How can an antibody grip a surface where charged and greasy side chains lie side by side? This site on a plasmid stabilization protein from Bacteroidota mixes acidic, basic, aromatic and aliphatic residues across its strands and helices. A binder has to cover the nonpolar parts without stranding a charge away from water or a partner. All structures and outcomes here are computed, so the effects on binding, however believable, remain predictions.

The target sequence is: MNFETSRQFDKMIFKIKDQSVKIRLKKIILRIAEAKNLNEIPNLTPIVGHPNYYRIKFGDYRVGISLEEDTIWFLYFGKRDESTYKKFP

The starting antibody Fv is: VH: QVQLVQSGAEVKKPGASVKVSCKASGYDIGIYSIHWVRQAPGQGLEWMGTIYFILGLTNYAQKFQGRVSMTRDTSTSTVYMELSSLRYEDTAVYYCARREYFDFLTRGKKLAIYFAYWGQGTLVTVSS VL: QSVLTQPASVSGSPGQSITISCTGTSSDVGSLRYVSWYQQHPGKAPKLMIYEVSKRPSGVSSRFSGSKSGNTASLTISGLQAEDEADYYCFSRHKKRGLVFGGGTKLTVL

The predicted pose of the binder on its target:
Amino acid sequence: MNFETSRQFDKMIFKIKDQSVKIRLKKIILRIAEAKNLNEIPNLTPIVGHPNYYRIKFGDYRVGISLEEDTIWFLYFGKRDESTYKKFP
Amino acid sequence: QVQLVQSGAEVKKPGASVKVSCKASGYDIGIYSIHWVRQAPGQGLEWMGTIYFILGLTNYAQKFQGRVSMTRDTSTSTVYMELSSLRYEDTAVYYCARREYFDFLTRGKKLAIYFAYWGQGTLVTVSS
Amino acid sequence: QSVLTQPASVSGSPGQSITISCTGTSSDVGSLRYVSWYQQHPGKAPKLMIYEVSKRPSGVSSRFSGSKSGNTASLTISGLQAEDEADYYCFSRHKKRGLVFGGGTKLTVL
């Protein structure tokens, strides 16, 4: 599947100093890019009340995404208890 | 001011490889992806792929899968496009272009991809 | 062939208006919601003229406008001038090919 990132997602990644987190996130993005559909993506759940919006969980981190025009848009990255995550989408 | 400056023209033989550089300045390179677009003589524009600078992730057009490699050097704010197993039809001008960002938090959730800033182009000639 | 179909050439006289079309030729192109348009003079890099269907970047003349209807996007140039003579490309997403340019349109100002 095609993917893109938002400005907000890129800024959140830029703030992360821990390289192991970036490596794990890169692997998740690559797995999503190779997937044929969303059902192949582990730990992906839809967001109630927001069609085409999903979250992906790994450890304490959350990735917020949207599927639009057969493209996965990476919109959010951060820890689950951060105030910005609680407002996503 | 945003600038993308590419390496100079190259002449290569069939079967060789070429590596074109694109040095970015005037902005925070950690937030923008760089796309590569080529144009054979007398032909149209052809999208080749992208590299996301922050993670070094790449996405290649299917036509170039297996022959193209895009990399980055964060210390010099430079991205590279390498095309291998060159053929005569790979003769083209190769451009780098910066994807303009969109702001998910603005009303309307603009998910557009477009290129406001382009490198000057690099002519690669494949001849025997 | 390009999945975004443009006429190979169009022409007009100075002062006239012309329109260049860009039509998605398969369901995989979608609605052209985020089409952009590029002008290219010989030997030069492409220049962004229109983004997000109808938005004009700073420094682009108001003589250039964009619209869409169904699966066809249009670039309209009013008050044609000699310097408008160039190649014009539309650009959009494709489900399977990633990002694609239209085949290009040569505009001649007669």

Residues are numbered sequentially along each chain, not by an antibody scheme. Each design is made from the best design so far and compared with it.

What does heavy-chain S33->R do, where the serine has no steady contact with the target? Predicted binding stays about the same. The arginine forms a salt bridge with target E4, but heavy-chain Y52 loses its hydrogen bond to that residue and heavy-chain R99 its salt bridge to target D10, so gains and losses may cancel.

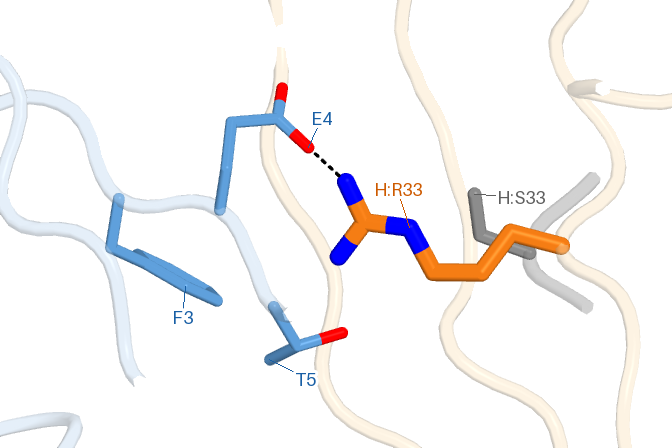
Heavy-chain S33->R, with the old side chain in gray, the new one in orange, and target F3, E4 and T5 in blue. These views use one predicted model apiece and draw its polar contacts as dashes; a bond that most other predictions lack is treated as absent in the text.

Does light-chain Y34->Q matter, given that the tyrosine grazes target E68 and E69? The swap is predicted to leave binding much as it is. Glutamine makes no lasting contact, and there is probably little to lose here.

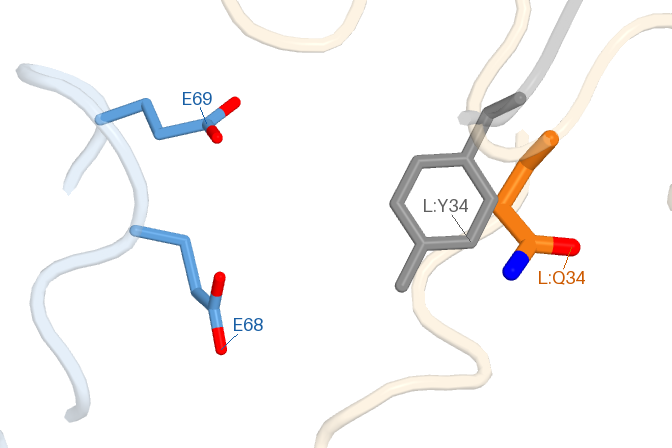
Light-chain Y34->Q beside target E68 and E69.

Heavy-chain Y52 rests against target F3 and hydrogen-bonds to its backbone and to target E4, so what follows from Y52->R? Little changes in predicted binding. Arginine lies against target F3 and T5, hydrogen-bonds to T5 and forms a salt bridge with E4. Losses elsewhere, including the backbone hydrogen bond between heavy-chain F102 and target R7, may offset this.

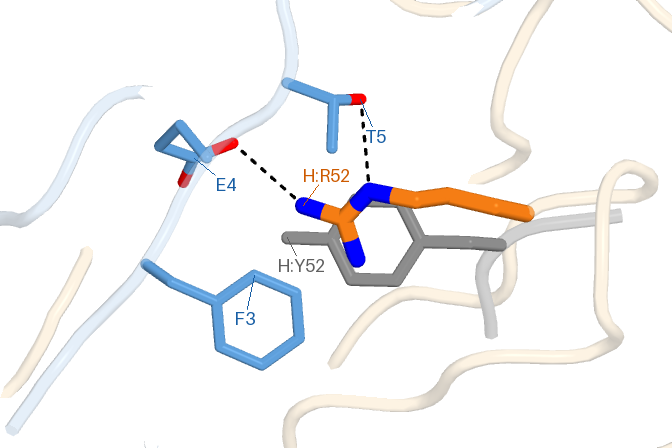
Heavy-chain Y52->R with target F3, E4 and T5.

How about heavy-chain Y52->K + F104->Y, which changes that same tyrosine and a phenylalanine touching target Y53, L75 and F88? Binding is predicted to hold level. The lysine meets only target T5, and the new tyrosine sits against target Q8 and L75, suggesting that these positions can accommodate different contacts.

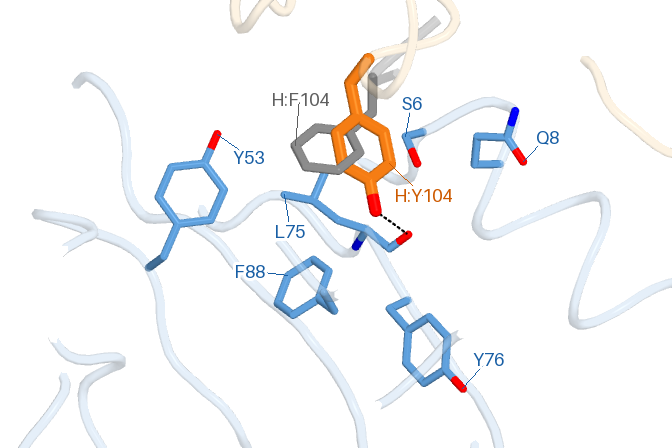
Heavy-chain F104->Y among target Q8, Y53, L75 and F88.

What happens when heavy-chain Y101->W enlarges a ring that leans on target R7? No real change in binding is predicted. Tryptophan leans on the same arginine, and its extra surface apparently finds nothing more to hold.

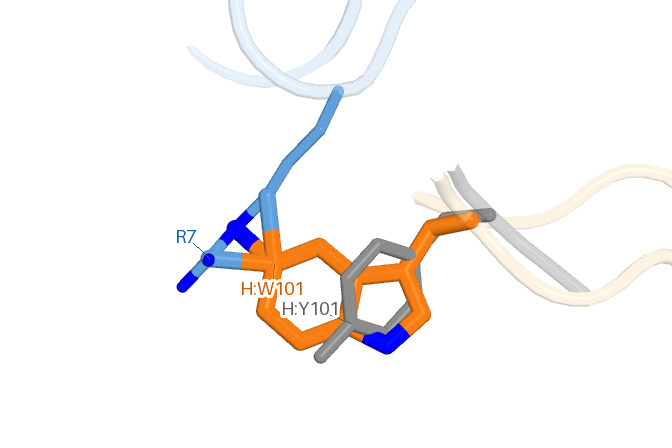
Heavy-chain Y101->W next to target R7.

Light-chain R33 forms a salt bridge with target E68, so how does R33->L fare? Modelled binding is about the same. Leucine only brushes target E69. The bridge may be worth little, as is common when water competes for both charges.

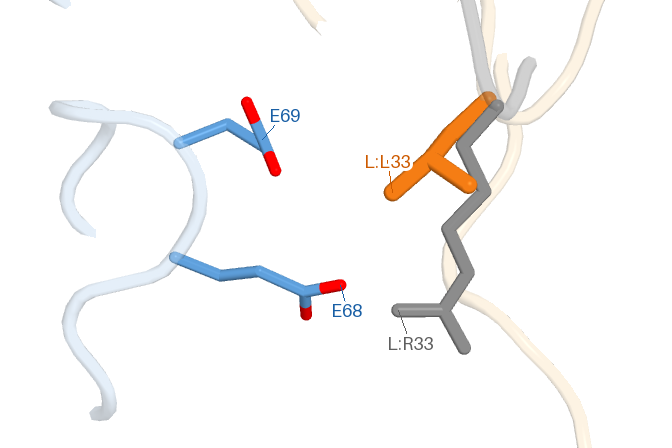
Light-chain R33->L near target E68 and E69.

What of heavy-chain Y52->R + heavy-chain R99->L + light-chain K95->R? The tyrosine contacts target F3 and E4, the arginine bridges target E4 and D10 and bonds to the T5 backbone, and the lysine holds target N2 and D70. Together the swaps are predicted to make little difference to binding. Leucine has no steady contact, while light-chain R95 keeps the backbone bond to target N2 and touches E69. Heavy-chain R52 pairs with target E4, perhaps standing in for the lost charge.

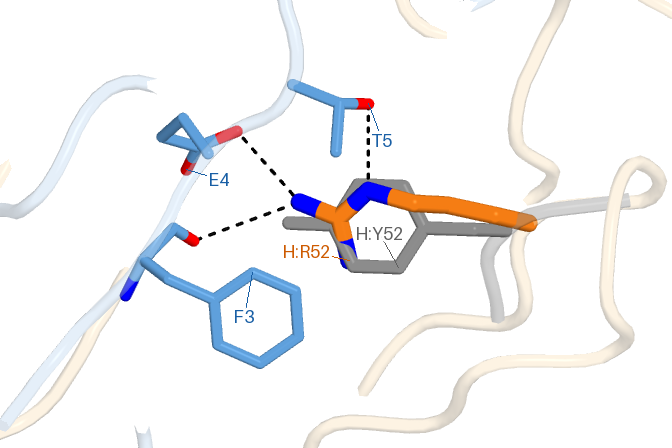
Heavy-chain Y52->R facing target F3, E4 and T5.

Where does heavy-chain R99->K + I113->K lead, replacing that bridging arginine and an isoleucine lying against target E4 and W73? Predicted binding hardly moves, and the start remains the best design so far. Heavy-chain K99 keeps the bridge to target E4, while K113 finds no steady partner. The pose shifts, and new contacts elsewhere may compensate.

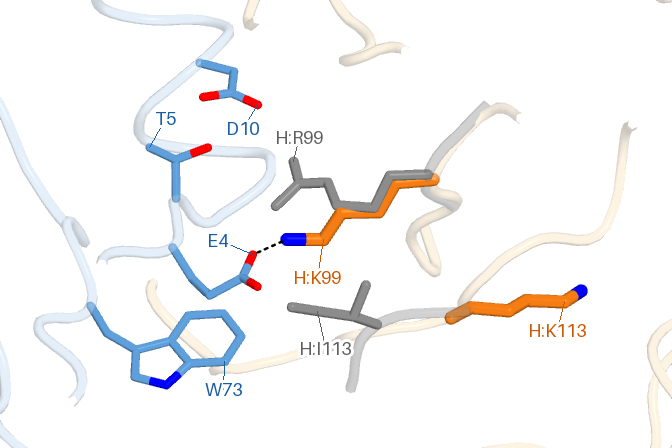
Heavy-chain R99->K + I113->K with target E4, T5, D10 and W73.

What comes of heavy-chain S33->R + heavy-chain L111->F + light-chain K95->R? The serine has no steady partner, the leucine touches target E68 and W73, and the lysine holds target N2 and D70. This combination is predicted to boost binding, and all three swaps are carried forward. Heavy-chain R33 bridges to target E4 and hydrogen-bonds to T5, while the other two positions keep their partners. A phenyl ring may fit target W73 better than leucine does. Since S33->R alone changes little, the other swaps probably contribute, but neither is tested by itself.

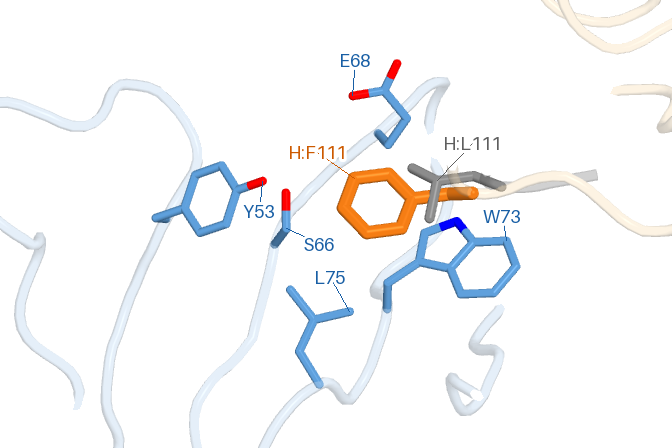
Heavy-chain L111->F among target Y53, S66, E68, W73 and L75.

From this new base, what does heavy-chain R99->M + F111->Y do to an arginine holding target E4, T5 and D10 and a ring against target E68 and W73? The pair is predicted to diminish binding. Methionine makes no steady contact, whereas tyrosine keeps the ring's partners and adds a hydrogen bond to target E68. The lost charge is a plausible cause, though an earlier design tolerates leucine there alongside heavy-chain R52, and the tyrosine cannot be cleared.

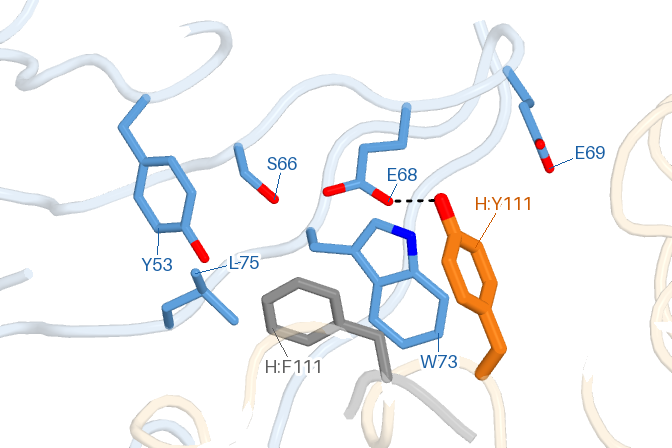
Heavy-chain F111->Y near target S66, E68, E69 and W73.

How does heavy-chain Y52->H + light-chain R93->P turn out? The tyrosine contacts target F3, E4 and T5, and the arginine bridges to target E69 while lying against T71 and W73. Here the prediction is diminished binding. Histidine touches target T5, D10 and I13 and hydrogen-bonds to D10, but proline holds nothing steadily. Because heavy-chain position 52 accepts other residues, suspicion falls on the proline, which removes a charge and constrains the loop.

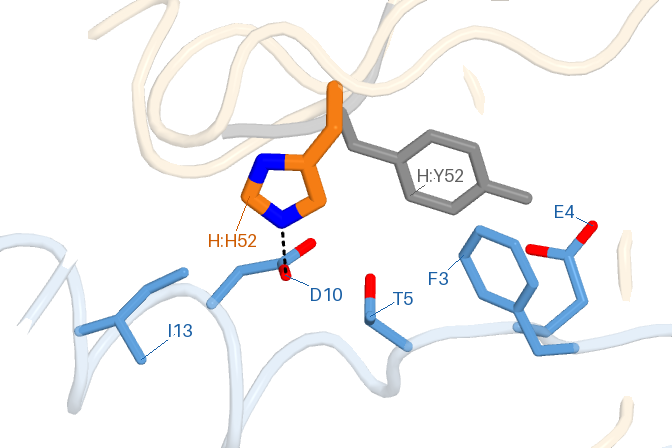
Heavy-chain Y52->H with target F3, E4, T5, D10 and I13.

And heavy-chain Y52->M + light-chain R33->K, replacing that tyrosine and an arginine now bridging target E68 and E69? Binding is expected to stay about level. Methionine touches target T5 and lysine keeps the bridge to target E68, again suggesting that the tyrosine's hydrogen bonds are dispensable.

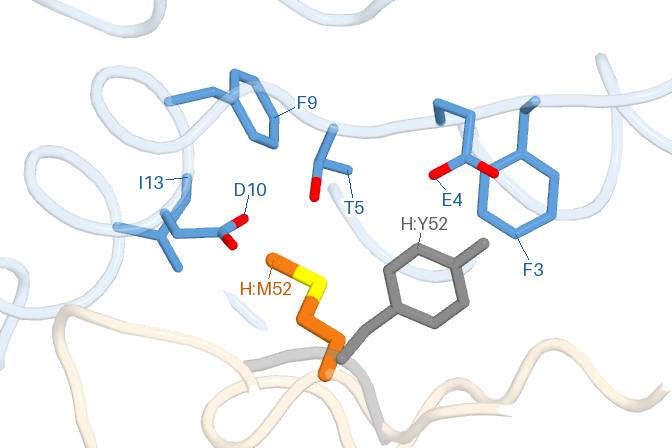
Heavy-chain Y52->M beside target F3, E4, T5, F9, D10 and I13.

What happens with heavy-chain I31->Y + Y101->V, where the isoleucine now just grazes target R7 and the tyrosine rests on it? A boost in binding is predicted, and this becomes the best design so far. Heavy-chain Y31 takes up a place against target R7, while V101 has no steady contact. Aromatic rings pair well with arginine's flat charged group, and position 31 may offer the better approach, although the two swaps cannot be separated.

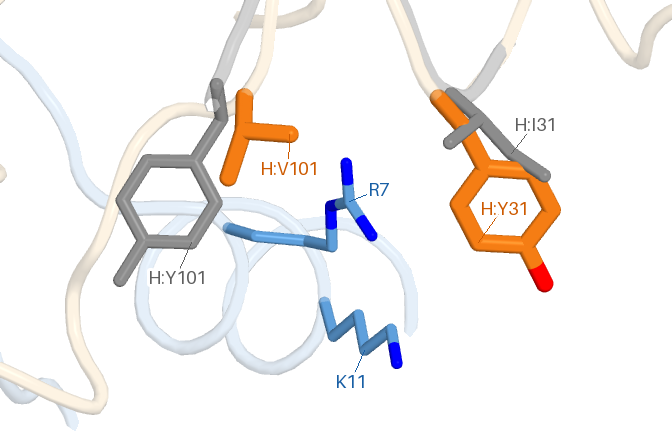
Heavy-chain I31->Y + Y101->V by target R7 and K11, with the old binder laid onto the new pose.

What is the effect of heavy-chain Y31->S + L55->A + R107->Q? The tyrosine covers target R7, the leucine nestles among target I13, K22, L25 and K26, and the arginine touches and hydrogen-bonds to target Y53. These swaps are predicted to diminish binding. Serine and glutamine have no steady partners, and alanine keeps only a backbone hydrogen bond to target K26. Lost side-chain packing probably explains the result, with each swap's share unknown.

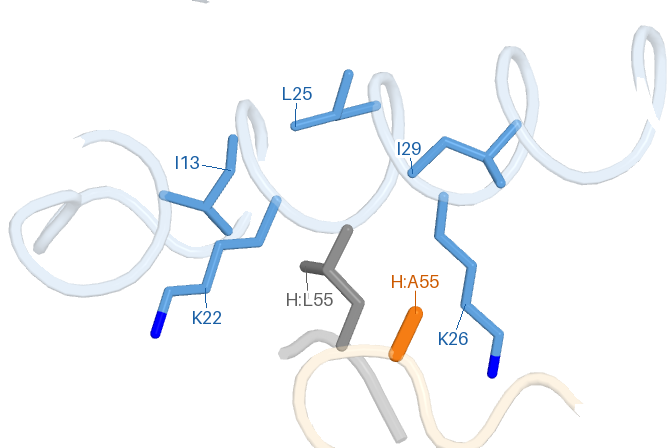
Heavy-chain L55->A among target I13, K22, L25, K26 and I29.

Does heavy-chain K109->R matter, when the lysine has no steady contact? It is predicted to boost binding, and the swap is kept. Arginine only skims target Y53 and P89, which hardly explains the gain. The effect may be indirect, since heavy-chain Y32 gains a hydrogen bond to target R7, heavy-chain I54 reaches target L25, and heavy-chain V101 meets target W73.

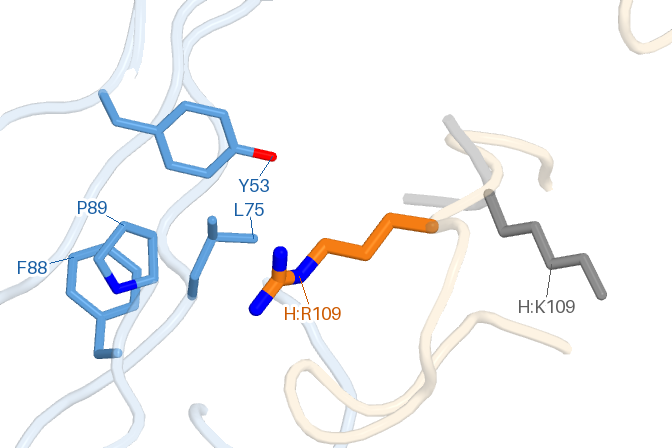
Heavy-chain K109->R near target Y53, L75, F88 and P89, with the old binder laid onto the new pose.

What does heavy-chain I54->L + I113->L bring, when the first isoleucine sits against target I13, L25, K26 and I29 and the second against target E4 and W73? It is predicted to diminish binding sharply. The pose shifts, leaving heavy-chain L54 against target D10 and I13 and heavy-chain L113 without steady contact. Leucine is just as large but branches differently, so shape seems to matter. An earlier design tolerates lysine at position 113, which points tentatively to position 54.

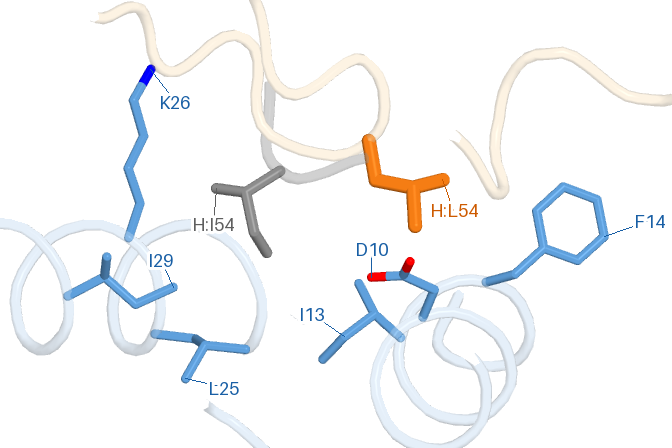
Heavy-chain I54->L with target D10, I13, F14, L25, K26 and I29.

How does heavy-chain G30->M + F111->I fare, where the glycine brushes target D10, K11 and F14 and the ring covers target S66, E68 and W73? Binding is predicted to diminish. In a shifted pose, methionine lies against target F14 and isoleucine against target T71 and W73. Losing the flat ring, or the backbone freedom of glycine, could be responsible.

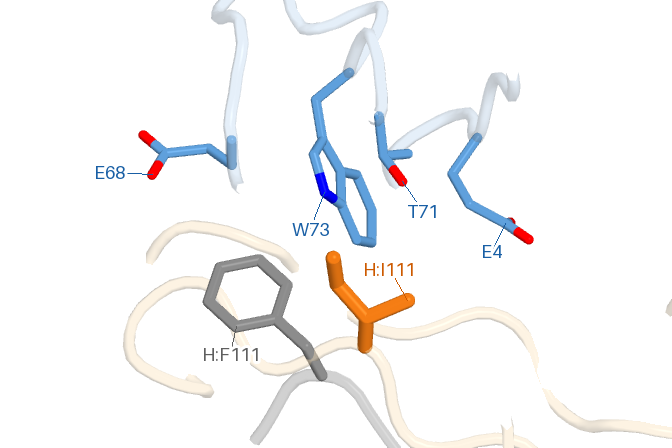
Heavy-chain F111->I by target E4, E68, T71 and W73, with the old binder laid onto the new pose.

The best design overall carries heavy-chain I31->Y + S33->R + Y101->V + K109->R + L111->F and light-chain K95->R. It is predicted to bind far better than the start, with moderate confidence in the modelled interface.

Its sequence is: VH: QVQLVQSGAEVKKPGASVKVSCKASGYDIGYYRIHWVRQAPGQGLEWMGTIYFILGLTNYAQKFQGRVSMTRDTSTSTVYMELSSLRYEDTAVYYCARREVFDFLTRGRKFAIYFAYWGQGTLVTVSS VL: QSVLTQPASVSGSPGQSITISCTGTSSDVGSLRYVSWYQQHPGKAPKLMIYEVSKRPSGVSSRFSGSKSGNTASLTISGLQAEDEADYYCFSRHRKRGLVFGGGTKLTVL

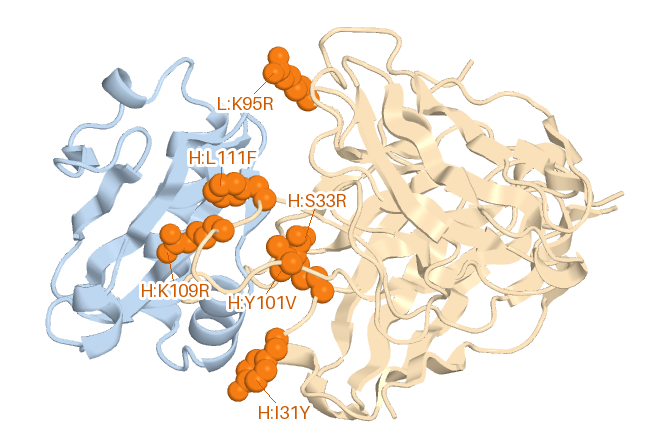
The whole final complex, with the target in pale blue, the binder in pale orange and the side chains that differ from the start as orange spheres.

The predictions favor positive side chains facing this target's acids: heavy-chain R33 and R99 at target E4 and D10, and light-chain R95 at target D70. They favor aromatic rings at heavy-chain 31, against target R7, and heavy-chain 111, against target W73, though both arrive with other swaps. Arginine at heavy-chain 109 is the only gain shown by a single swap. Nonpolar packing completes the interface, with heavy-chain I54 and L57 on the helix bearing target K26 and I29, and heavy-chain F102 and F104 around target L75.

Heavy-chain 52 and light-chain 33 accept several side chains with little predicted change in binding. The changes to avoid, each judged only in combination, are leucines at heavy-chain 54 and 113 above all, smaller residues at heavy-chain 31, 55 and 107, and proline at light-chain 93. The predictions also disfavor replacing heavy-chain F111 while putting methionine at heavy-chain 30 or 99.